The target is MacB, a macrolide export ATP-binding/permease protein from Lachnospiraceae.

Target sequence (possibly a single domain): MNIVEMQNVSKKYSNSRKVEVAALKNINLTIEKGKFVAIVGPSGSGKSTLLHLMGGLDASSEGSIIVDGMDIGKLPENELSEFHRKKIGFVFQKFHLIPMLNVRENIVLPIALGGEPVDHAYIDELIGFLGLKERENHLPGELSGGQQQRVGIGRALAAKADVLLADEPTGNLDQDASGEIMEYFRELNQRYGKTIVMITHDMELAKRADEIVQIVDGRIVEG

Starting minibinder: MKEKSLSKKLFEAFIDFSDYLQTGDEEALENFVEKAKELIKSGDPFYIKAAKFFAKLLEKYEKER

This is the structural model for those sequences.
Amino acid sequence: MNIVEMQNVSKKYSNSRKVEVAALKNINLTIEKGKFVAIVGPSGSGKSTLLHLMGGLDASSEGSIIVDGMDIGKLPENELSEFHRKKIGFVFQKFHLIPMLNVRENIVLPIALGGEPVDHAYIDELIGFLGLKERENHLPGELSGGQQQRVGIGRALAAKADVLLADEPTGNLDQDASGEIMEYFRELNQRYGKTIVMITHDMELAKRADEIVQIVDGRIVEG
Amino acid sequence: MKEKSLSKKLFEAFIDFSDYLQTGDEEALENFVEKAKELIKSGDPFYIKAAKFFAKLLEKYEKER
């Protein structure tokens, strides 16, 4: 069963000189539910654009994007908002933790903004899984980069998202911390059945995924 | 002027907010404020509440600087 289907997707932007730039060119991509997929390619190839379209954070210029059976380009605003809060979890290269919020507060932020009750037993379990129990009341500035990224993973999972979209999740980490983060992703995929789509320029990290998708100059390439 | 979904606008406001708090980038602050105003003008109770939540955090941050 496919959880993501991108059909003839193109994306064009206007740059600061008002010149139209094609960031993605006729993308056809399917991702099977429960797979760990790595998207690789050089800087500027369209990887982040692809991930943002997949997560509904931007609209395609052409084509359709179907996630979990929903054509996300056709969702009314309230359903798109719910999709972003409950179906998709983002993990960022730059972490984007709120520095005046502690670990637990950062993790529950998506739930708090949604106005829904926090499942505290689940959040406690999540914090324990991420090895953050002793740091729960710490602020981001008191954490290593690897610890900050684990908080980011926790935030992405707070609403029990089925799909994790990770944009260069180890790009700001040293080799040991990168290895730890990759082990967390693999365990989430294997033990909890999460679908993971990870952007990376590092082929050694990409080899840890179930599938590798290569993108060059806005196009998916075979092989 | 391109219309963006309110959900995308909130996401971008969050990124701008985070960037400002981490780096002091005044352009990120200006972008956050602009997007927060648009979310409040939407009339949608959820987006108004979310924008005001971040605005309150910003006020708290500015008082402690």

All structures and binding outcomes here were computed, and none was measured in an experiment.

The first mutant put tyrosine in place of both Phe46 and Phe54 in the binder's third helix. Phe46 had rested against the target's Arg85 and Gly114, and Phe54 against its Leu113. Predicted affinity rose sharply, and this became the working design. Both tyrosines kept those partners, while on the binder's first helix Ser7, Phe14 and Leu21 gained packing with the target's His84, Phe92 and Ile98, respectively. Tyrosine keeps the ring and adds a polar tip, which may suit a partly exposed position, but neither edit could be credited alone.

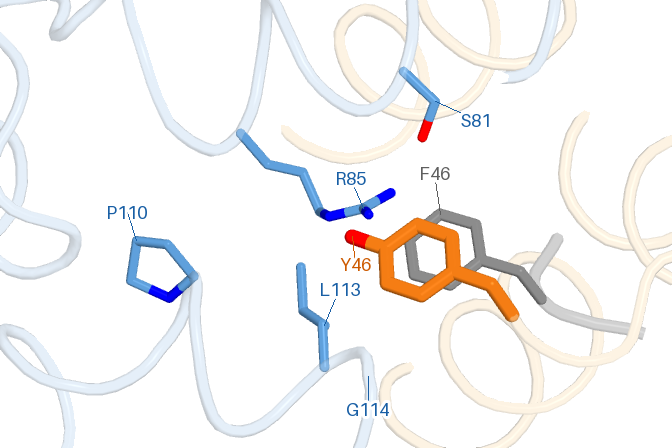
Tyrosine in place of Phe46 near the target's Arg85 and Gly114, with the old side chain gray, the new one orange and target residues blue. Throughout, dashed lines are the polar contacts of just the one model drawn; only those that persist from model to model count as bonds in the text.

Next came leucine in place of Ser7, tryptophan in place of Phe17 and methionine in place of Gln22, all in the first helix. Ser7 had touched the target's Leu80 and hydrogen-bonded to its His84, Phe17 had leaned on its Ile98, and Gln22 had bonded to its Leu97 backbone. This mutant was predicted to bind much more weakly. Leu7 reached the target's Leu57 and Trp17 its Met100, but both side-chain hydrogen bonds vanished, and the binder's Phe14 and Ile15 came off the target's Phe92. The added bulk may have shifted the helix.

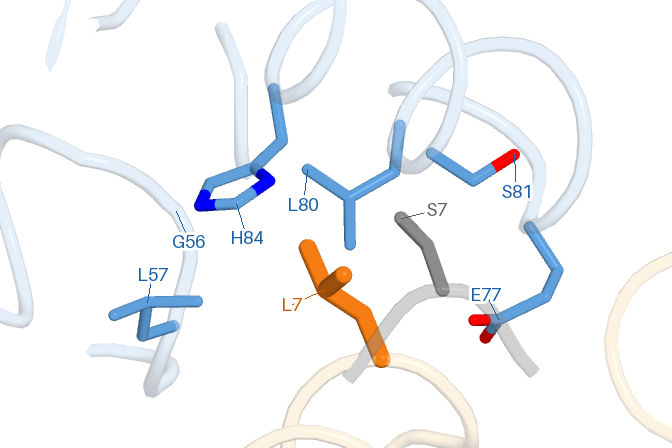
Leucine in place of Ser7, with the target's Leu57, Glu77, Leu80 and His84.

Another mutant had proline in place of Ser5, valine in place of Phe53 and phenylalanine in place of Tyr54. Ser5, in a loop, had only grazed the target's Glu77 and Leu80. Phe53 had covered the target's Leu109, Ala112 and Leu113, and Tyr54 shared that last contact. The combination underperformed in silico. Pro5 settled on Leu80 and Phe54 stayed on Leu113, but Val53 reached only Leu113, so poorer coverage of this nonpolar patch was a plausible cause.

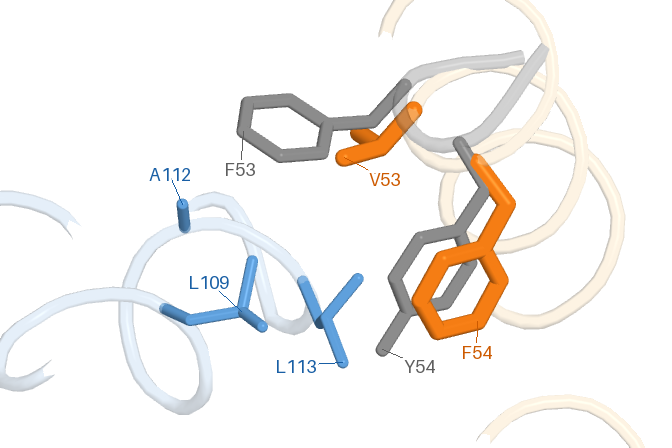
Valine in place of Phe53 and phenylalanine in place of Tyr54, beside the target's Leu109, Ala112 and Leu113.

Glutamine in place of Leu6 was paired with lysine in place of Phe17. Leu6 had lain against the target's Glu77, also bonding to it through the backbone, and Phe17 had met its Ile98. Predicted affinity fell steeply. The complex could not be modelled reliably, leaving no new contacts to read. Both edits made a hydrophobic side chain polar, and a charge would be a poor partner for Ile98.

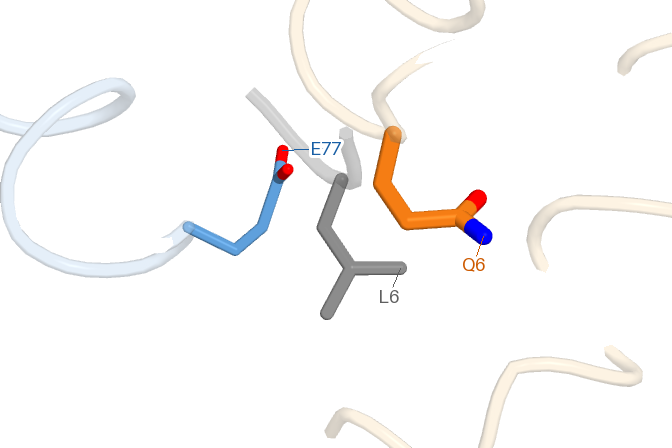
Glutamine in place of Leu6, with the target's Glu77.

The following mutant carried asparagine in place of Met1, isoleucine in place of Leu6 and histidine in place of Lys49. On the target, Met1 had touched Ala59 and Gly73, Leu6 Glu77, and Lys49 Gly114. Predicted affinity held level, and the working design stayed as it was. Asn1 found no lasting partner, Ile6 behaved like leucine, and His49 added the target's Gly115 and a hydrogen bond to its Leu113 backbone. The binder's Tyr47 lost its bond to Glu77, so gains and losses may have cancelled.

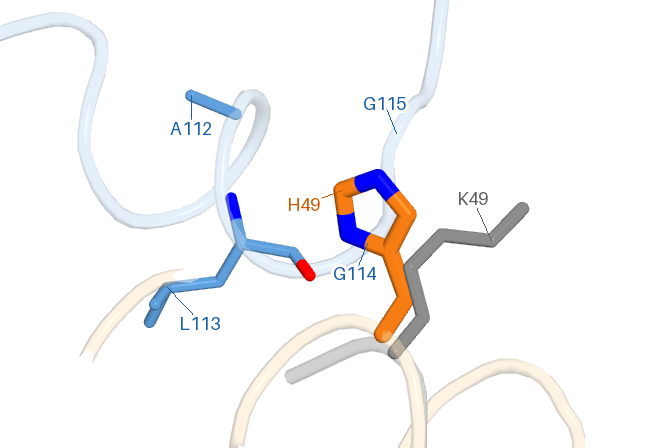
Histidine in place of Lys49, beside the target's Leu113, Gly114 and Gly115.

Histidine in place of Lys49 was also tried with phenylalanine in place of Tyr54, where the old residues had touched the target's Gly114 and Leu113, respectively. In silico, the mutant performed about as well as the working design and was not kept. His49 made the same backbone bond, and Phe54 still met Leu113. The Tyr54 hydroxyl seemed dispensable here, unless the histidine was compensating for it.

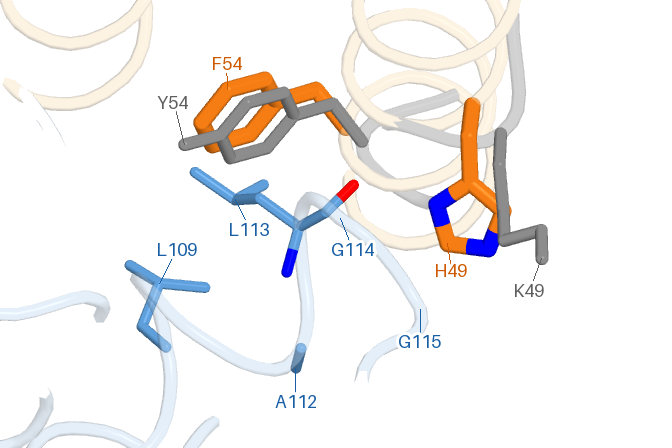
Histidine in place of Lys49 and phenylalanine in place of Tyr54, along the target's Leu113, Gly114 and Gly115.

Then asparagine in place of Lys52 accompanied phenylalanine in place of Tyr54. Lys52 had no regular target partner, while Tyr54 had sat on the target's Leu113. The model predicted weaker binding. Asn52 stayed out of the interface and Phe54 kept its contact, although the binder's Ala50 lost packing on Leu113 and its Leu21 left the target's Ile98. The edited residues' contacts did not explain the drop, though asparagine's weak preference for helices may have contributed.

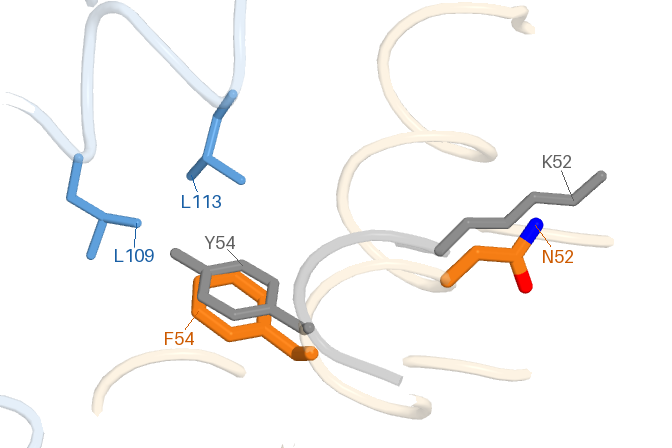
Phenylalanine in place of Tyr54 and asparagine in place of Lys52, with the target's Leu109 and Leu113.

A further mutant combined glutamate in place of Ser7, methionine in place of Gln22 and glutamine in place of the binder's Leu57. The old residues had engaged the target at Glu77, Leu80 and His84, at the Leu97 backbone, and at Leu101, respectively. It underperformed badly in silico. Glu7 still bonded to His84 but left Leu80, Met22 lost the backbone bond, and Gln57 only brushed the target's Met100 and Leu101. An acid near Glu77 and a polar group facing Leu101 could both have hurt. Met22 had now appeared in two much weaker predictions, though never alone.

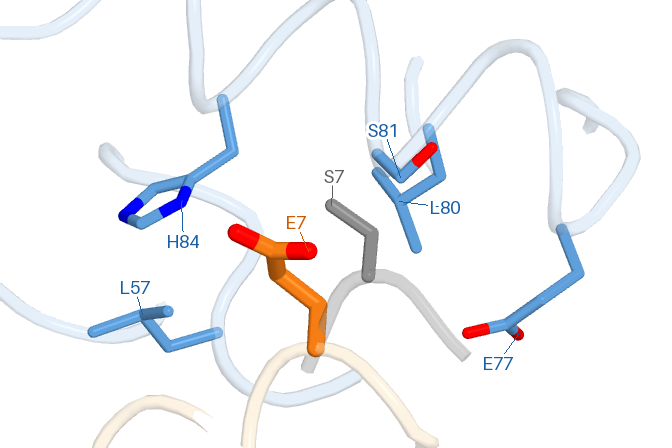
Glutamate in place of Ser7, among the target's Glu77, Leu80, Ser81 and His84.

Alanine in place of Ser5, tyrosine in place of Phe11 and methionine in place of Lys49 were tested together. Ser5 had skimmed the target's Glu77 and Leu80, Phe11 had nestled among its Leu57, Phe90 and Phe92, and Lys49 had touched its Gly114. Predicted affinity dropped a long way, and no dependable binding arrangement emerged. Tyr11 was a reasonable suspect, since a hydroxyl is costly to bury among nonpolar side chains, but the other edits could not be cleared.

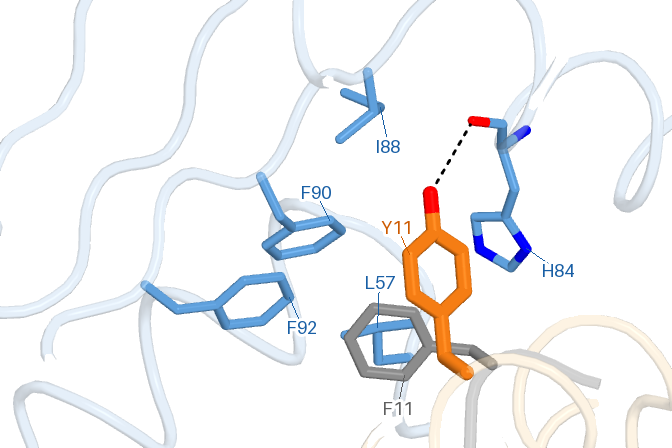
Tyrosine in place of Phe11, with the target's Leu57, Phe90 and Phe92.

The next edits were valine in place of Ser7, arginine in place of Lys8 and glutamate in place of Thr23. Ser7 had sat by the target's Glu77, Leu80 and His84, Lys8 had touched its Leu57 and formed a salt bridge with its Asp58, and Thr23 had no stable partner. This mutant was predicted to bind more tightly and took over as the working design. Val7 gave up the His84 hydrogen bond but packed against the target's Leu80, Ser81 and His84, and Arg8 preserved lysine's contacts. Glu23 and the binder's existing Asp19 both formed salt bridges to the target's Lys94. The charge pairing and a compact side chain at position 7 may each have helped.

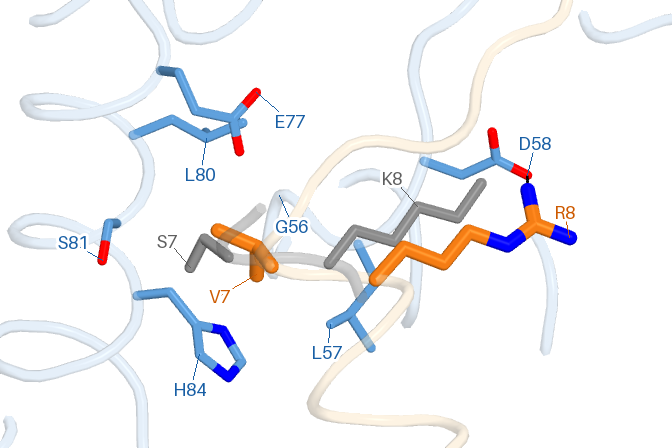
Valine in place of Ser7 and arginine in place of Lys8, with the target's Leu57, Asp58, Leu80, Ser81 and His84.

On that background came proline in place of Ser5 and histidine in place of Phe14. Ser5 had only faint contacts, whereas Phe14 had touched the target's Phe92, His96, Ile98, Leu109 and Arg155. Predicted affinity fell. Pro5 packed against the target's Leu57 and Leu80. His14 hydrogen-bonded to Arg155 and the His96 backbone and kept Ile98, but lost Phe92 and Leu109. The new polar bonds probably did not repay the lost packing, although Pro5 had also featured in an earlier decline.

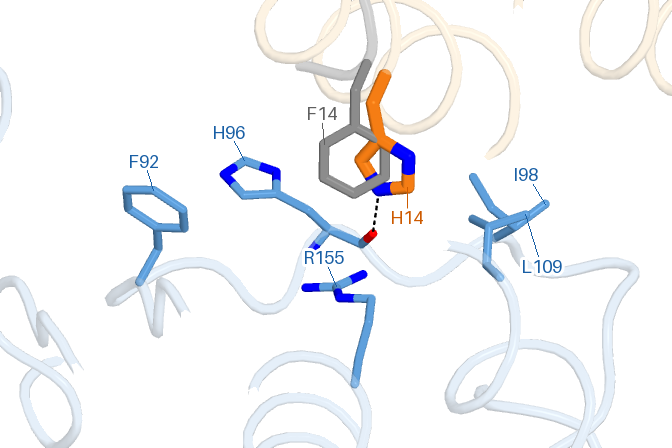
Histidine in place of Phe14, among the target's Phe92, His96, Ile98, Leu109 and Arg155.

Valine in place of both Phe14 and Tyr54 was combined with phenylalanine in place of the binder's Leu57. Phe14 had filled the pocket around the target's Phe92 and Ile98, Tyr54 had met its Leu113, and Leu57 its Leu101. Far weaker binding was predicted, with no trustworthy placement on the target. Shrinking two rings to valine may have left gaps, and the larger residue at 57 may have crowded its neighbors.

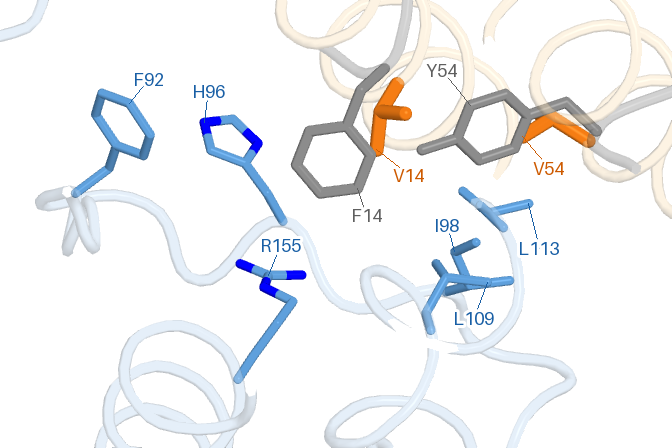
Valine in place of Phe14 and of Tyr54, with the target's Phe92, Ile98, Leu109 and Leu113.

Another pair was valine in place of Ile15, which had touched the target's Phe92 and His96, and arginine in place of Tyr46, which had lain on its Arg85 and Gly114. The mutant underperformed by a wide margin in silico. Val15 scarcely reached His96, and the binder's Phe14 slipped off the target's Phe92 and Leu109. Arg46 hydrogen-bonded to the target's Asn78 but brought a positive charge close to Arg85. Repulsion and thinner packing were both likely contributors.

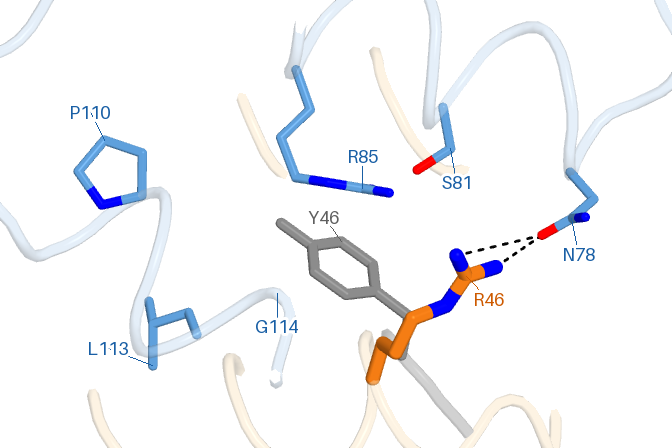
Arginine in place of Tyr46, near the target's Asn78, Arg85 and Gly114.

Leucine in place of both Ile15 and Tyr54 came with isoleucine in place of Val33. Ile15 had contacted the target's Phe92 and His96, and Tyr54 its Leu113, while Val33, in the second helix, had no consistent target contact. Predicted affinity was essentially unchanged, so the working design stood. Both leucines kept the old partners and Ile33 stayed clear, although the binder's Phe14 lost Phe92 and its Asp19 lost the salt bridge. Position 54 apparently did not require a ring.

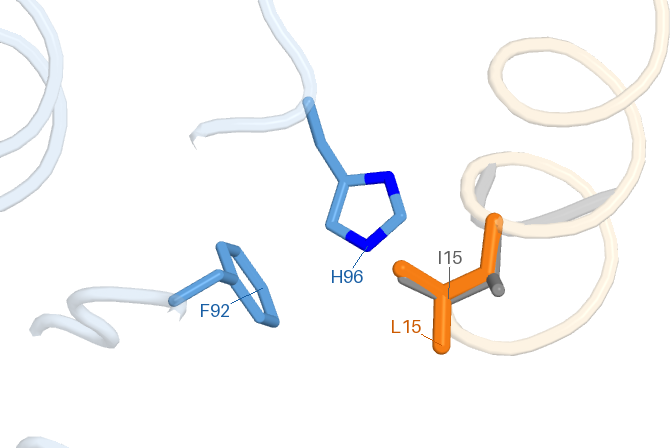
Leucine in place of Ile15, against the target's Phe92 and His96.

Glutamate in place of Lys2, methionine in place of Leu21 and arginine in place of Lys60 followed. Neither lysine had a persistent partner, while Leu21 had spanned the target's Ile98, Pro99 and Met100. The mutant was predicted to bind about as tightly as the working design and was set aside. Glu2 grazed the target's Lys12, Met21 kept Pro99 and Met100 but not Ile98, and Arg60 packed on Met100 and bonded to its backbone. That gain may simply have offset the lost packing.

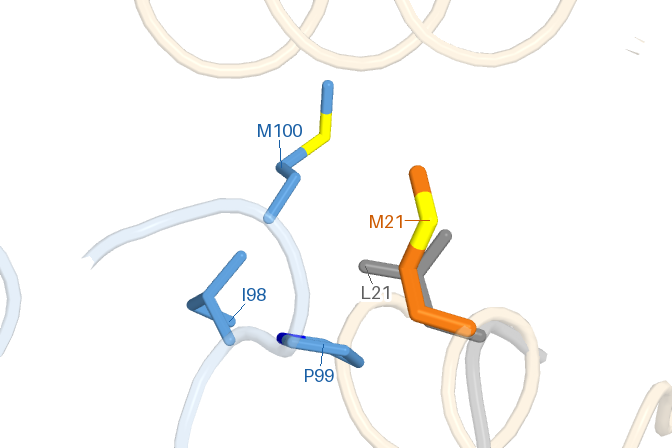
Methionine in place of Leu21, beside the target's Ile98, Pro99 and Met100.

Isoleucine in place of Phe14 was tried with glutamate in place of the binder's Leu57. Phe14 had reached from the target's Phe92 to its Leu109 and Arg155, and Leu57 had rested on its Leu101. Predicted affinity fell heavily. Ile14 held no steady contact, Glu57 shifted to the target's Met100, and the binder's Phe11 and Ile15 lost the target's Phe90 and Phe92, respectively. Hydrophobicity without the ring's reach seemed insufficient at 14, though the charge at 57 could share the blame.

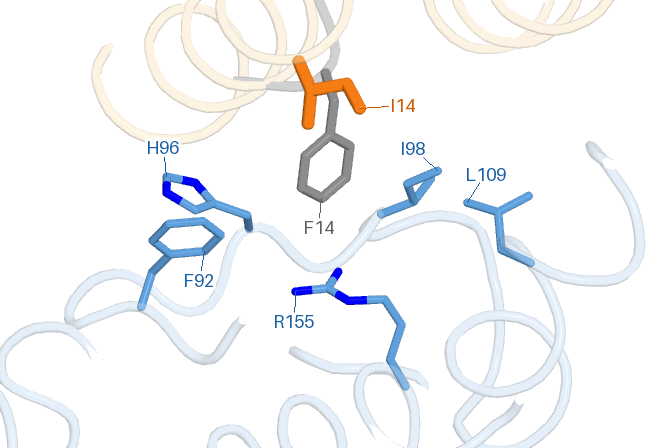
Isoleucine in place of Phe14, with the target's Phe92, His96, Ile98, Leu109 and Arg155.

The best design overall carried Val7, Arg8, Glu23, Tyr46 and Tyr54. It was predicted to bind far more tightly than the start, with a confidently modelled interface.

Final sequence: MKEKSLVRKLFEAFIDFSDYLQEGDEEALENFVEKAKELIKSGDPYYIKAAKFYAKLLEKYEKER

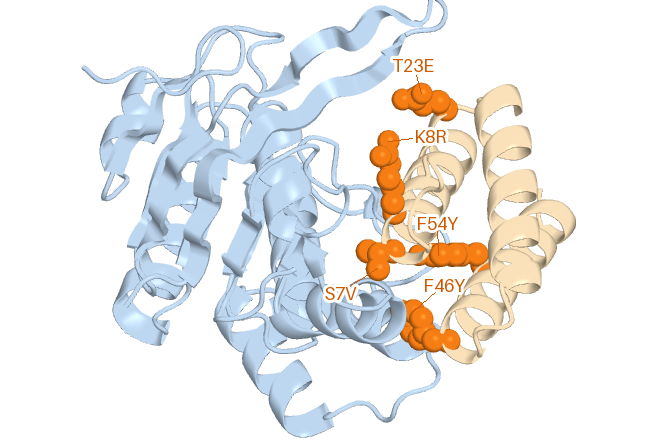
The final complex, with the target pale blue, the binder pale orange and the side chains changed from the start as orange spheres.

Because edits always came in groups, the lessons for single positions remain inferences. The predictions favored a hydrophobic face on the binder's first helix: Phe11 against the target's Leu57, Phe90 and Phe92, Phe14 reaching its Ile98 and Leu109, isoleucine or leucine at 15, and Phe17 and leucine or methionine at 21 along its Ile98 to Met100 loop. Around that core they favored leucine or isoleucine at 6, compact valine at 7, a positive residue at 8 for the target's Asp58, Gln22 for its Leu97 backbone, and acids at 19 and 23 for its Lys94. On the third helix, they favored Tyr46 by the target's Arg85, Phe53 and a sizeable hydrophobic residue at 54 over its Leu113, and leucine at 57 against its Leu101. They argued against smaller side chains at binder positions 14, 15 and 53, polar groups at 11, 17 and 57, leucine or glutamate at 7, and a positive charge beside the target's Arg85.